# Nanobody substitutions against TrmO

The target is tRNA (N6-threonylcarbamoyladenosine(37)-N6)-methyltransferase TrmO from the TACK group, possibly a single domain of it.

Target sequence: MSGVYEIRIKPIGVVRRKEVATYSLDILRMKEAYIEIFKDYRDAMYRIEDNKLLWILWYSHLAEHPKNFIIYPRGDKRRGKKGIFSTRSPSRPNNIMLSLVKLIKRIDNILIVKGIDAYDGSPVIDIKPYSNDLDNPEKVMNL

Starting nanobody (VHH), numbered sequentially along the chain: EVQLVESGGGLVQAGGSLRLSCVASGIIVGEHYMAWYRQPPGNERDWVATILDEFLFYADSVKGRFTVSRDNAKNTLYLQMNSLEPEDTATYYCWDINDDIWGQGTLVTVSS

In silico complex, binder last:
């Protein structure tokens, strides 16, 4: 292994939901999920409820490791090939997924959210607020 | 009109048990997100336990001693409190999270 170092990341929480894996991802995004933050990180949640929108970084722990980095999106040959980084496929080198969610309510270490399509048990690795200064597409395009 | 009425509080010796009830009207308890909170004398309201669909969550201070449950036939939320400690002394409140409605509370006093 030449020239590569590993970055170690620990989960900070877990996605919980009642919907089973047979639901489509579109349906899952429209339904509420619960993010349980591990109690060691409770102080990091101070005033998190002031934010209407959150970025959730989570790990697609059930996804297969990709065999190829050029794929048909969603397995559909009609769409043409793309490199994995031009897709949002959960099967990707480090399985890191990104969801922008609406924060519905906070109950202690639990966030009730809408907009995440992770299955029950998916590890959460980080949370960031949506920032209009940093995330607004018009501002970014005008750099 | 949504109403929540807590009962079952009282005086109990340390190490004892109590079961609190929260009888609801105007909602179906099994279809709502429900929680228990408590307010110790002279302090802010603290979270105790939450039931969201099939998921149960507990504050660290009560985990393993308290159990939240519901009886849909009686439209009632319960809090079973075992191994009570003097620090559990508080007024206990039932909360309907969906409607943001609180009950009037029931006082629990745990003596040494």
């Amino acid at each position: 292994m030449s020239g590569v170092y590993e970055i170690r990341i620990k989960p900070i929480g877990v996605v919980r939901r009642k919907e089973v894996a047979t639901y489509s991802l579109d349906i899952l995004r429209m339904k509420e999920a619960y993010i349980e933050i591990f109690k060691d990180y409770r102080d990091a949640m101070y005033r998190i409820e002031d934010n209407k929108l959150l970025w959730i970084l989570w790990y697609s722990h059930l996804a297969e490791h990709p065999k190829n980095f050029i794929i048909y999106p969603r397995g559909d040959k009609r769409r043409g090939k793309k490199g994995i980084f031009s897709t949002r496929s959960p099967s990707r080198p480090n399985n890191i997924m990104l969801s922008l969610v609406k924060l519905i309510k906070r109950i202690d270490n639990i966030l009730i959210v809408k907009g995440i399509d992770a299955y029950d048990g998916s590890p959460v690795i980080d949370i960031k607020p949506y920032s209009n200064d940093l995330d607004n597409p018009e501002k970014v395009m005008n750099l | 009109e949504v109403q929540l009425v807590e009962s079952g509080g009282g005086l109990v010796q340390a190490g004892g048990s109590l079961r609190l009830s929260c009888v609801a009207s105007g909602i179906i308890v099994g279809e709502h997100y429900m929680a228990w909170y408590r307010q110790p004398p002279g302090n802010e309201r603290d979270w105790v336990a939450t039931i969201l669909d099939e998921f149960l969550f507990y504050a660290d201070s009560v985990k393993g001693r308290f159990t939240v449950s519901r009886d849909n036939a009686k439209n009632t939320l319960y809090l079973q409190m075992n191994s009570l400690e003097p620090e559990d002394t508080a007024t206990y409140y039932c909360w309907d999270i969906n409607d943001d409605i609180w009950g009037q509370g029931t006082l629990v006093t745990v003596s040494s």

All structures and binding outcomes here are computational predictions, and none has been measured.

## E54D

For E54D, the model expects binding to stay about the same. The substitution shortens an acidic side chain in the nanobody's CDR2 by one carbon and keeps its charge. Neither the starting design nor the variant settles into a reliable pose on the target, so there are no contacts to compare. The starting design remains the baseline, the best design so far, on which the next variant is built.

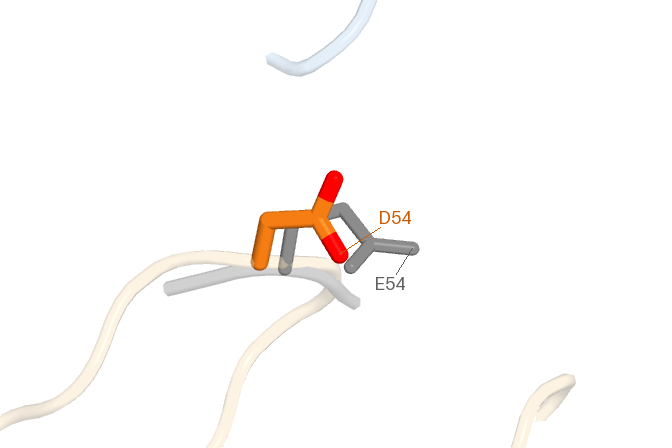
E54D in close-up, with no target residue near enough to draw; throughout the close-ups, the old side chain is gray, the new one orange and target residues blue. In every panel, a dashed line is a polar contact in that particular model; only those that persist from model to model count as bonds in the text.

## L52I

The L52I variant is predicted to bind the target worse and is dropped. Isoleucine matches the size and hydrophobicity of this CDR2 leucine but branches closer to the backbone. Both designs lack a dependable pose, so contacts cannot explain the decline.

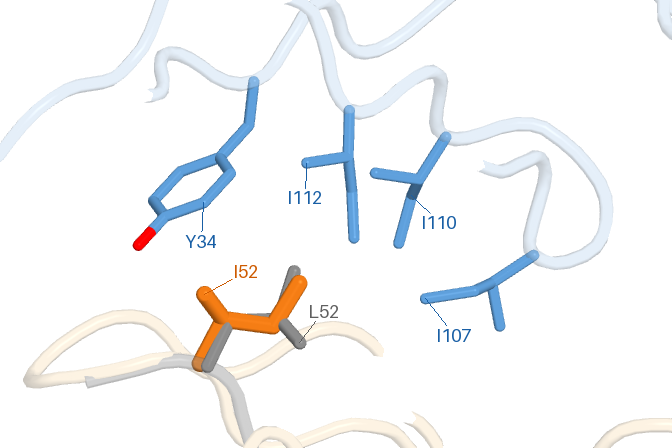
L52I with target residues Tyr34, Ile107, Ile110 and Ile112.

## I28N and F55L

If we introduce I28N and F55L together, the prediction is tighter binding. The nanobody now adopts a well-defined pose. Leu55 in CDR2 rests against target Arg16, Arg17 and Tyr34, while Asn28 in CDR1 makes no consistent contact with the target.

Leucine may fit against the tyrosine ring and the aliphatic stems of the arginines more easily than the larger, rigid phenylalanine. However, the polar Asn28 could also help by changing how CDR1 sits, and neither substitution is tested alone, so the gain belongs to the pair. Both enter the baseline.

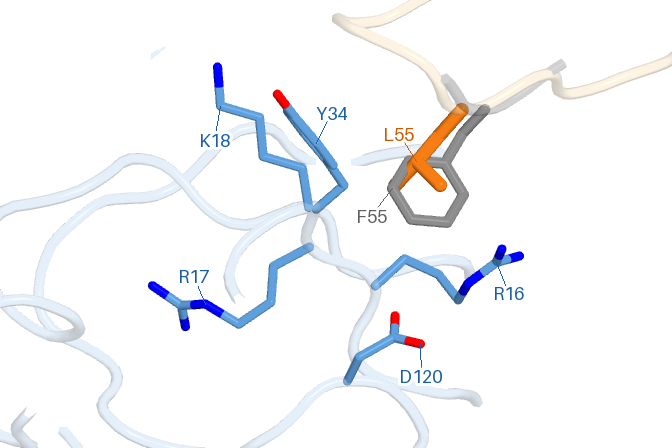
F55L with target residues Arg16, Arg17, Lys18, Tyr34 and Asp120.

## A35Q

If A35Q is made, the nanobody is expected to bind far worse. Ala35, at the end of CDR1, has no stable target contact in the baseline, yet with glutamine there the model can no longer place the nanobody with confidence. Lost contacts at this position cannot account for that. One possibility is that a longer, polar side chain crowds the neighboring residues that do touch the target. Ala35 stays.

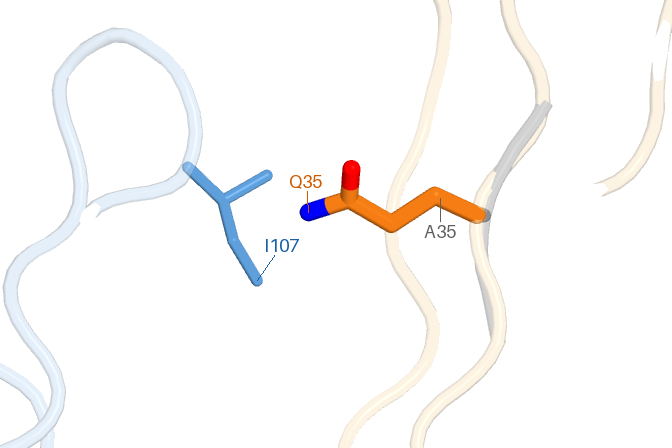
A35Q laid onto the earlier design's pose, with target Ile107.

## I97K

For I97K, the computed verdict is strongly detrimental. Ile97 in the nanobody's CDR3 packs against Lys105 and Ile107 on a target strand, whereas the lysine variant has no reliable pose. The substitution would put a positive charge beside the target's own lysine and take a branched hydrophobic partner away from its isoleucine. Either could explain the loss, and the baseline is unchanged.

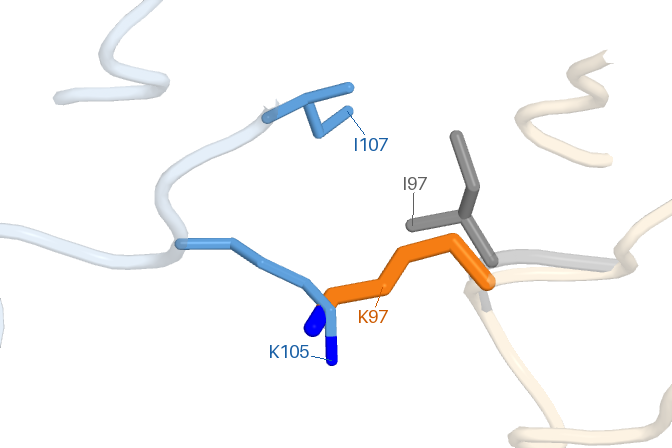
I97K laid onto the earlier design's pose, with target Lys105 and Ile107.

## Y33F

Under Y33F, predicted affinity for the target drops sharply. Tyr33 in the nanobody's CDR1 hydrogen-bonds to target Glu32 and Tyr34 and packs against target Tyr34 and Ile112. Phenylalanine keeps the ring and lacks only the hydroxyl, yet the pose becomes uncertain. This suggests that the hydroxyl's hydrogen bonding helps locate the nanobody and that ring packing alone is insufficient. Tyr33 is retained.

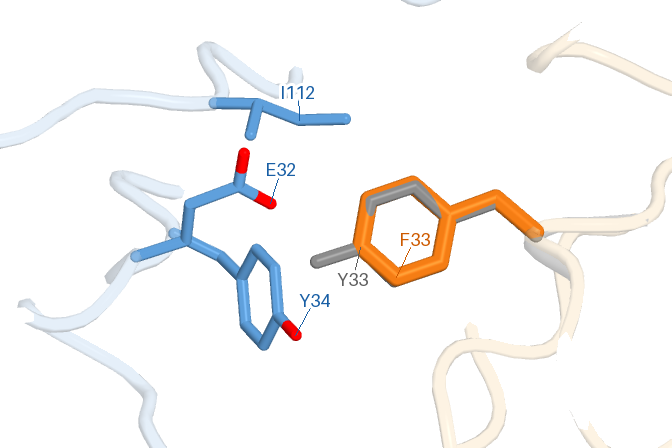
Y33F laid onto the earlier design's pose, with target Glu32, Tyr34 and Ile112.

## Y33D

For Y33D, the model expects binding to fall steeply. No trustworthy pose remains in place of the tyrosine's hydrogen bonds and packing. Aspartate is polar, but it is much shorter, has no ring to lay against target Ile112, and would bring a negative charge toward target Glu32. Together with Y33F, this suggests the site needs both an aromatic body and a hydrogen-bond donor. The variant is discarded.

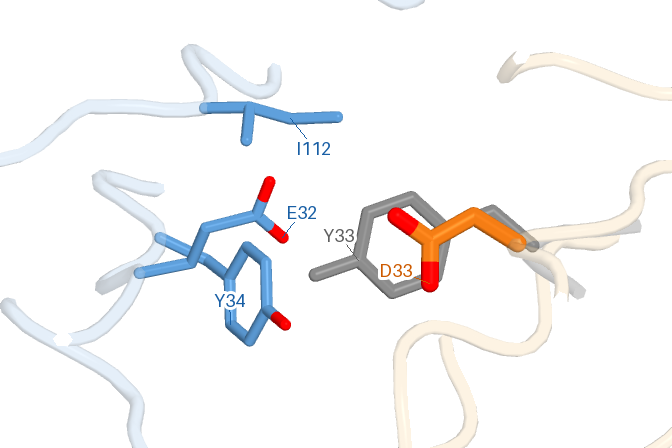
Y33D with target residues Glu32, Tyr34 and Ile112.

## F57N

The F57N variant is predicted to bind much worse and is set aside. Phe57 in CDR2 lies across target Arg16, Tyr34, Glu36 and Ile110, spanning several strands. With asparagine, the model finds no convincing pose. A small amide probably cannot cover this broad patch, where a flat ring can bury nonpolar surface, including the carbon stems of the charged residues.

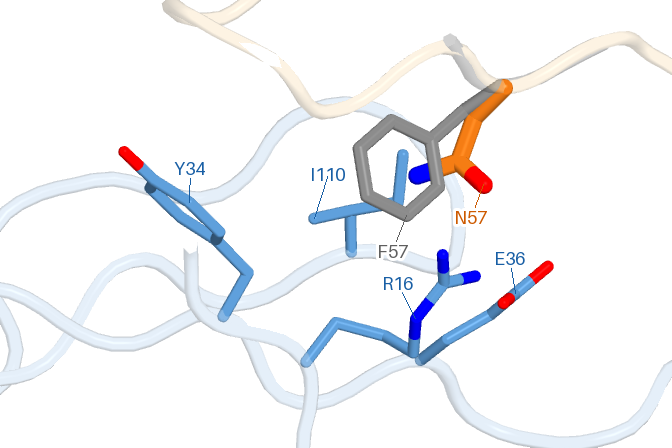
F57N laid onto the earlier design's pose, with target Arg16, Tyr34, Glu36 and Ile110.

## L52G

If we introduce L52G, the model gives far looser binding. In the baseline, the nanobody's Leu52 packs against target Tyr34, and without that side chain the pose is no longer well defined. Glycine likely leaves a gap beside the ring and may also make CDR2 more flexible. Since isoleucine also fares worse in the starting design, shape may matter here as well as hydrophobic bulk. Leu52 stays.

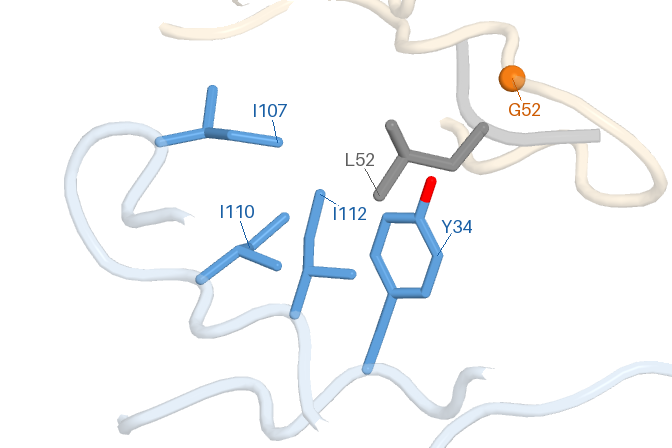
L52G with target residues Tyr34, Ile107, Ile110 and Ile112.

## I97V

If I97V is made, the nanobody is predicted to bind the target better. Valine packs against the same target residues as isoleucine, Lys105 and Ile107, so the contacts do not reveal the source of the gain. It keeps the uncharged, branched character that lysine lacks, and being one carbon smaller than isoleucine may let CDR3 sit more comfortably against the strand. Val97 joins Asn28 and Leu55 in the baseline.

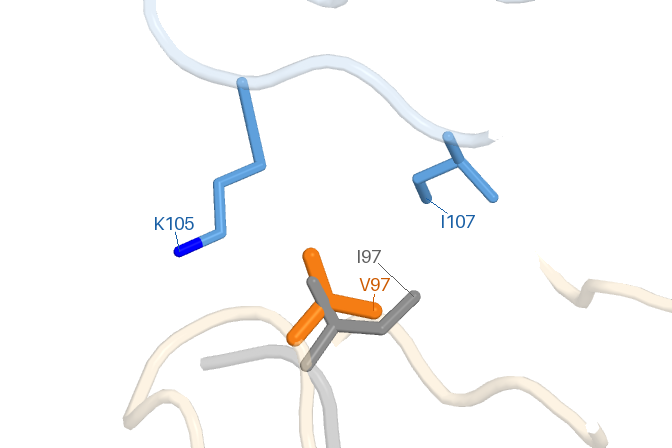
I97V with target residues Lys105 and Ile107.

## L52I with Asn28, Leu55 and Val97

On this baseline, the computed verdict for L52I is detrimental. This time both designs have a pose to compare. Leu52 touches target Tyr34, while Ile52 touches both Tyr34 and Ile112, and the nanobody's Phe57 also gains contact with Tyr34. Elsewhere, the nanobody's Tyr33 loses its hydrogen bond and packing with target Tyr34, and framework Trp47 loses contact with target Ile107.

Branching next to the backbone may shift the surrounding side chains into a poorer overall fit, though no single lost contact is clearly responsible. Leucine is kept.

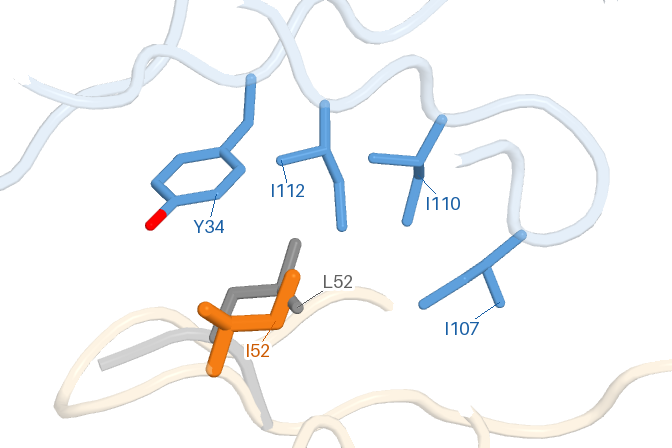
L52I in the Val97 background, with target Tyr34, Ile107, Ile110 and Ile112.

## A35Q with Val97

Under A35Q on the current baseline, predicted affinity again goes down sharply. As before, the nanobody's Ala35 makes no lasting contact with the target, and the glutamine variant cannot be placed reliably. Seeing this with either isoleucine or valine at position 97 supports the idea that position 35 has little room for a long polar side chain, although the contacts do not show why. The baseline keeps alanine.

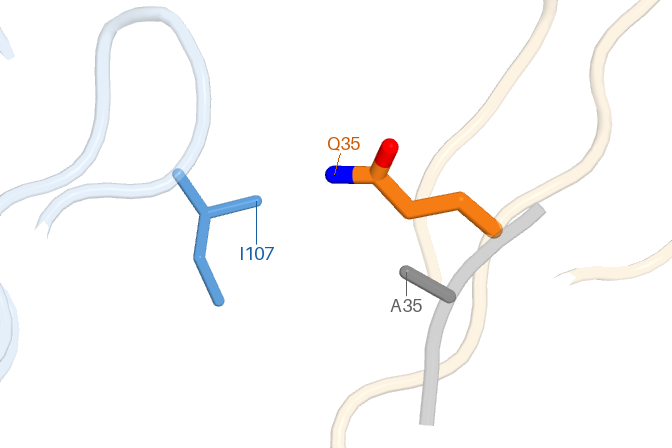
A35Q in the Val97 background, with target Ile107.

## Y33T

For Y33T, the model expects a large fall in binding. In this baseline, the nanobody's Tyr33 hydrogen-bonds to target Glu32 and Tyr34 and packs against both, as well as Ile112. The threonine variant has no dependable pose. Threonine offers a hydroxyl, but holds it close to the backbone and has no ring. With phenylalanine and aspartate also disfavored, the likely requirement is a hydroxyl at the tip of a long aromatic side chain, so Tyr33 remains.

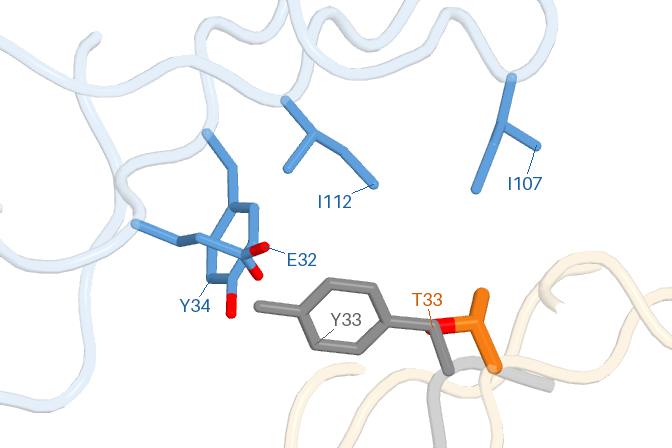
Y33T with target residues Glu32, Tyr34, Ile107 and Ile112.

## Y58R

The Y58R variant is predicted to bind the target better and is kept. Tyr58 in CDR2 only grazes target Lys39, and Arg58 makes no persistent target contact, so the effect appears to be indirect.

The nanobody's Tyr33 gains packing against target Ile104 and Lys105 while giving up its hydrogen bond and packing with target Tyr34. Its Leu52 now reaches target Ile112, and its Trp95 loses contact with target Lys105. The nanobody may be settling slightly differently on the strands, but the contacts do not show how arginine brings this about. They do show that the bond from Tyr33 to target Tyr34 can be lost in a design that improves. Arg58 becomes part of the baseline.

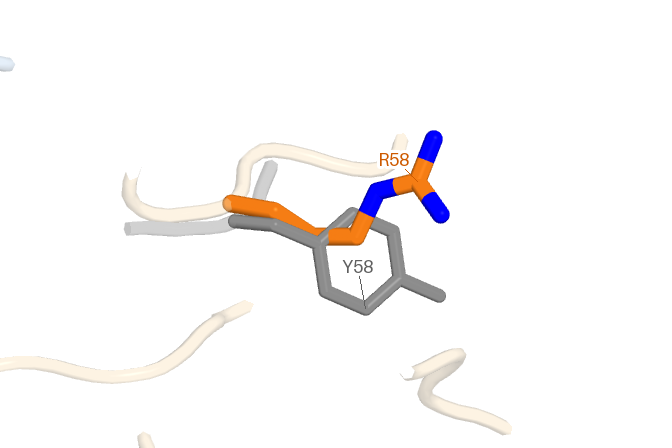
Y58R, with no target residue near enough to draw.

## N98R

If we introduce N98R, the prediction is much looser binding. Asn98 in CDR3 only brushes target Lys105, whereas Arg98 forms a salt bridge with target Glu32 and packs against Ile104. The nanobody's Asp53 is also no longer close to the like charge of Glu32.

Meanwhile, the nanobody's Tyr33 leaves target Ile104 and Lys105 and regains its hydrogen bond and packing with target Tyr34, and Trp95 touches Lys105 again. Many of these changes look favorable, so the contacts do not readily explain so large a loss. Arginine may compete with Tyr33 for the space around Glu32 and Ile104, or pay a price for sitting near Lys105. A new salt bridge does not guarantee a better design, and Asn98 stays.

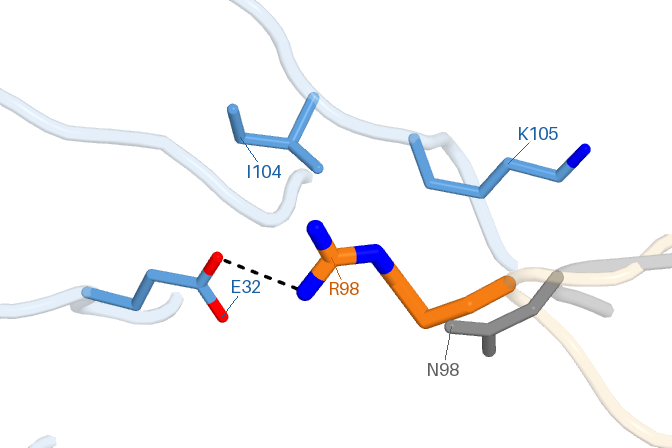
N98R with target residues Glu32, Ile104 and Lys105.

## L52Y

If L52Y is made, the nanobody is expected to bind far worse. Leu52 now sits against target Tyr34 and Ile112, and the tyrosine variant loses any well-defined pose. A rigid ring with a polar tip is probably too large for this space. Glycine removes the side chain, isoleucine reshapes it and tyrosine enlarges it, and all fare worse, which points to a close fit around leucine. The baseline is unchanged.

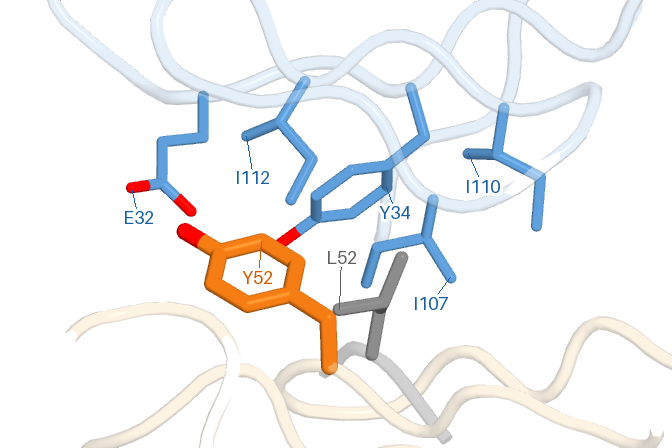
L52Y laid onto the earlier design's pose, with target Glu32, Tyr34, Ile107, Ile110 and Ile112.

## D53E and L55Q

For D53E together with L55Q, the computed verdict is strongly detrimental. In the baseline's CDR2, Asp53 forms a salt bridge with target Lys18, hydrogen-bonds to target Tyr34 and packs against both, despite lying near the like-charged Glu32. Leu55 rests on target Arg16, Arg17 and Tyr34. The double variant has no reliable pose.

Glutamate keeps the charge but may carry it beyond the best position for these bonds, and glutamine puts a polar amide where leucine offers nonpolar packing. Either or both could be responsible, and neither is carried forward.

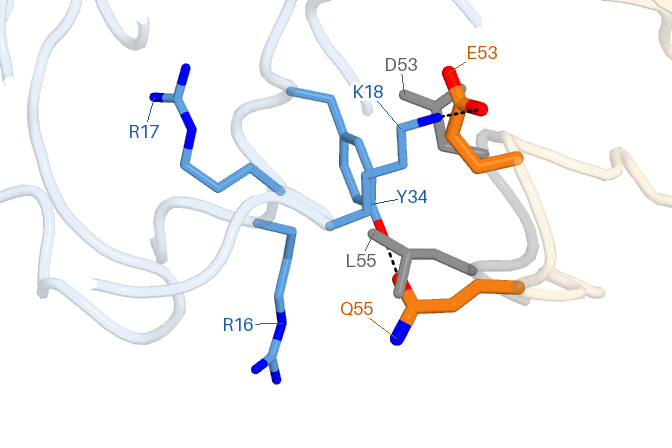
D53E and L55Q with target residues Arg16, Arg17, Lys18 and Tyr34.

## The best design

The best design carries I28N, F55L, Y58R and I97V. It is predicted to bind far better than the starting nanobody, and its interface is modelled with confidence.

Final sequence: EVQLVESGGGLVQAGGSLRLSCVASGINVGEHYMAWYRQPPGNERDWVATILDELLFRADSVKGRFTVSRDNAKNTLYLQMNSLEPEDTATYYCWDVNDDIWGQGTLVTVSS

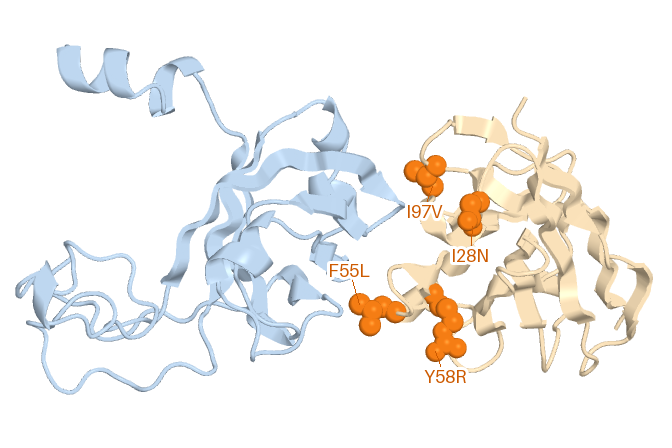
The whole final complex, with the target in pale blue, the nanobody in pale orange and side chains that differ from the start as orange spheres.

## What the target wants

The predictions favor a binder that covers the target's strand surface around Tyr34, Ile107, Ile110 and Ile112 with closely fitted nonpolar side chains, and meets the neighboring loops with polar groups.

On the nanobody, position 33 favors tyrosine, which hydrogen-bonds to target Glu32 and packs against Ile104, Lys105 and Ile112. Position 52 favors leucine against target Tyr34 and Ile112, and position 57 favors phenylalanine over a small polar residue across target Arg16, Tyr34, Glu36 and Ile110. Position 97 prefers a compact hydrophobic side chain, with valine the best tried, against target Lys105 and Ile107.

The nanobody's Asp53 pairs with target Lys18, and its Leu55 packs beside target Arg16 and Arg17, though neither is varied alone. Its Trp47 touches target Ile107, Asp108 and Ile110, and its Thr50 touches Ile107; both are untested. Arg58 is favored without a consistent contact of its own, and Asn28 is supported only as part of a pair with Leu55.

The predictions argue against removing the ring or hydroxyl of the nanobody's Tyr33, changing the size or branching of Leu52, placing glutamine at position 35, and combining D53E with L55Q. They also disfavor long, positively charged side chains at positions 97 and 98, near target Lys105, even when a salt bridge forms.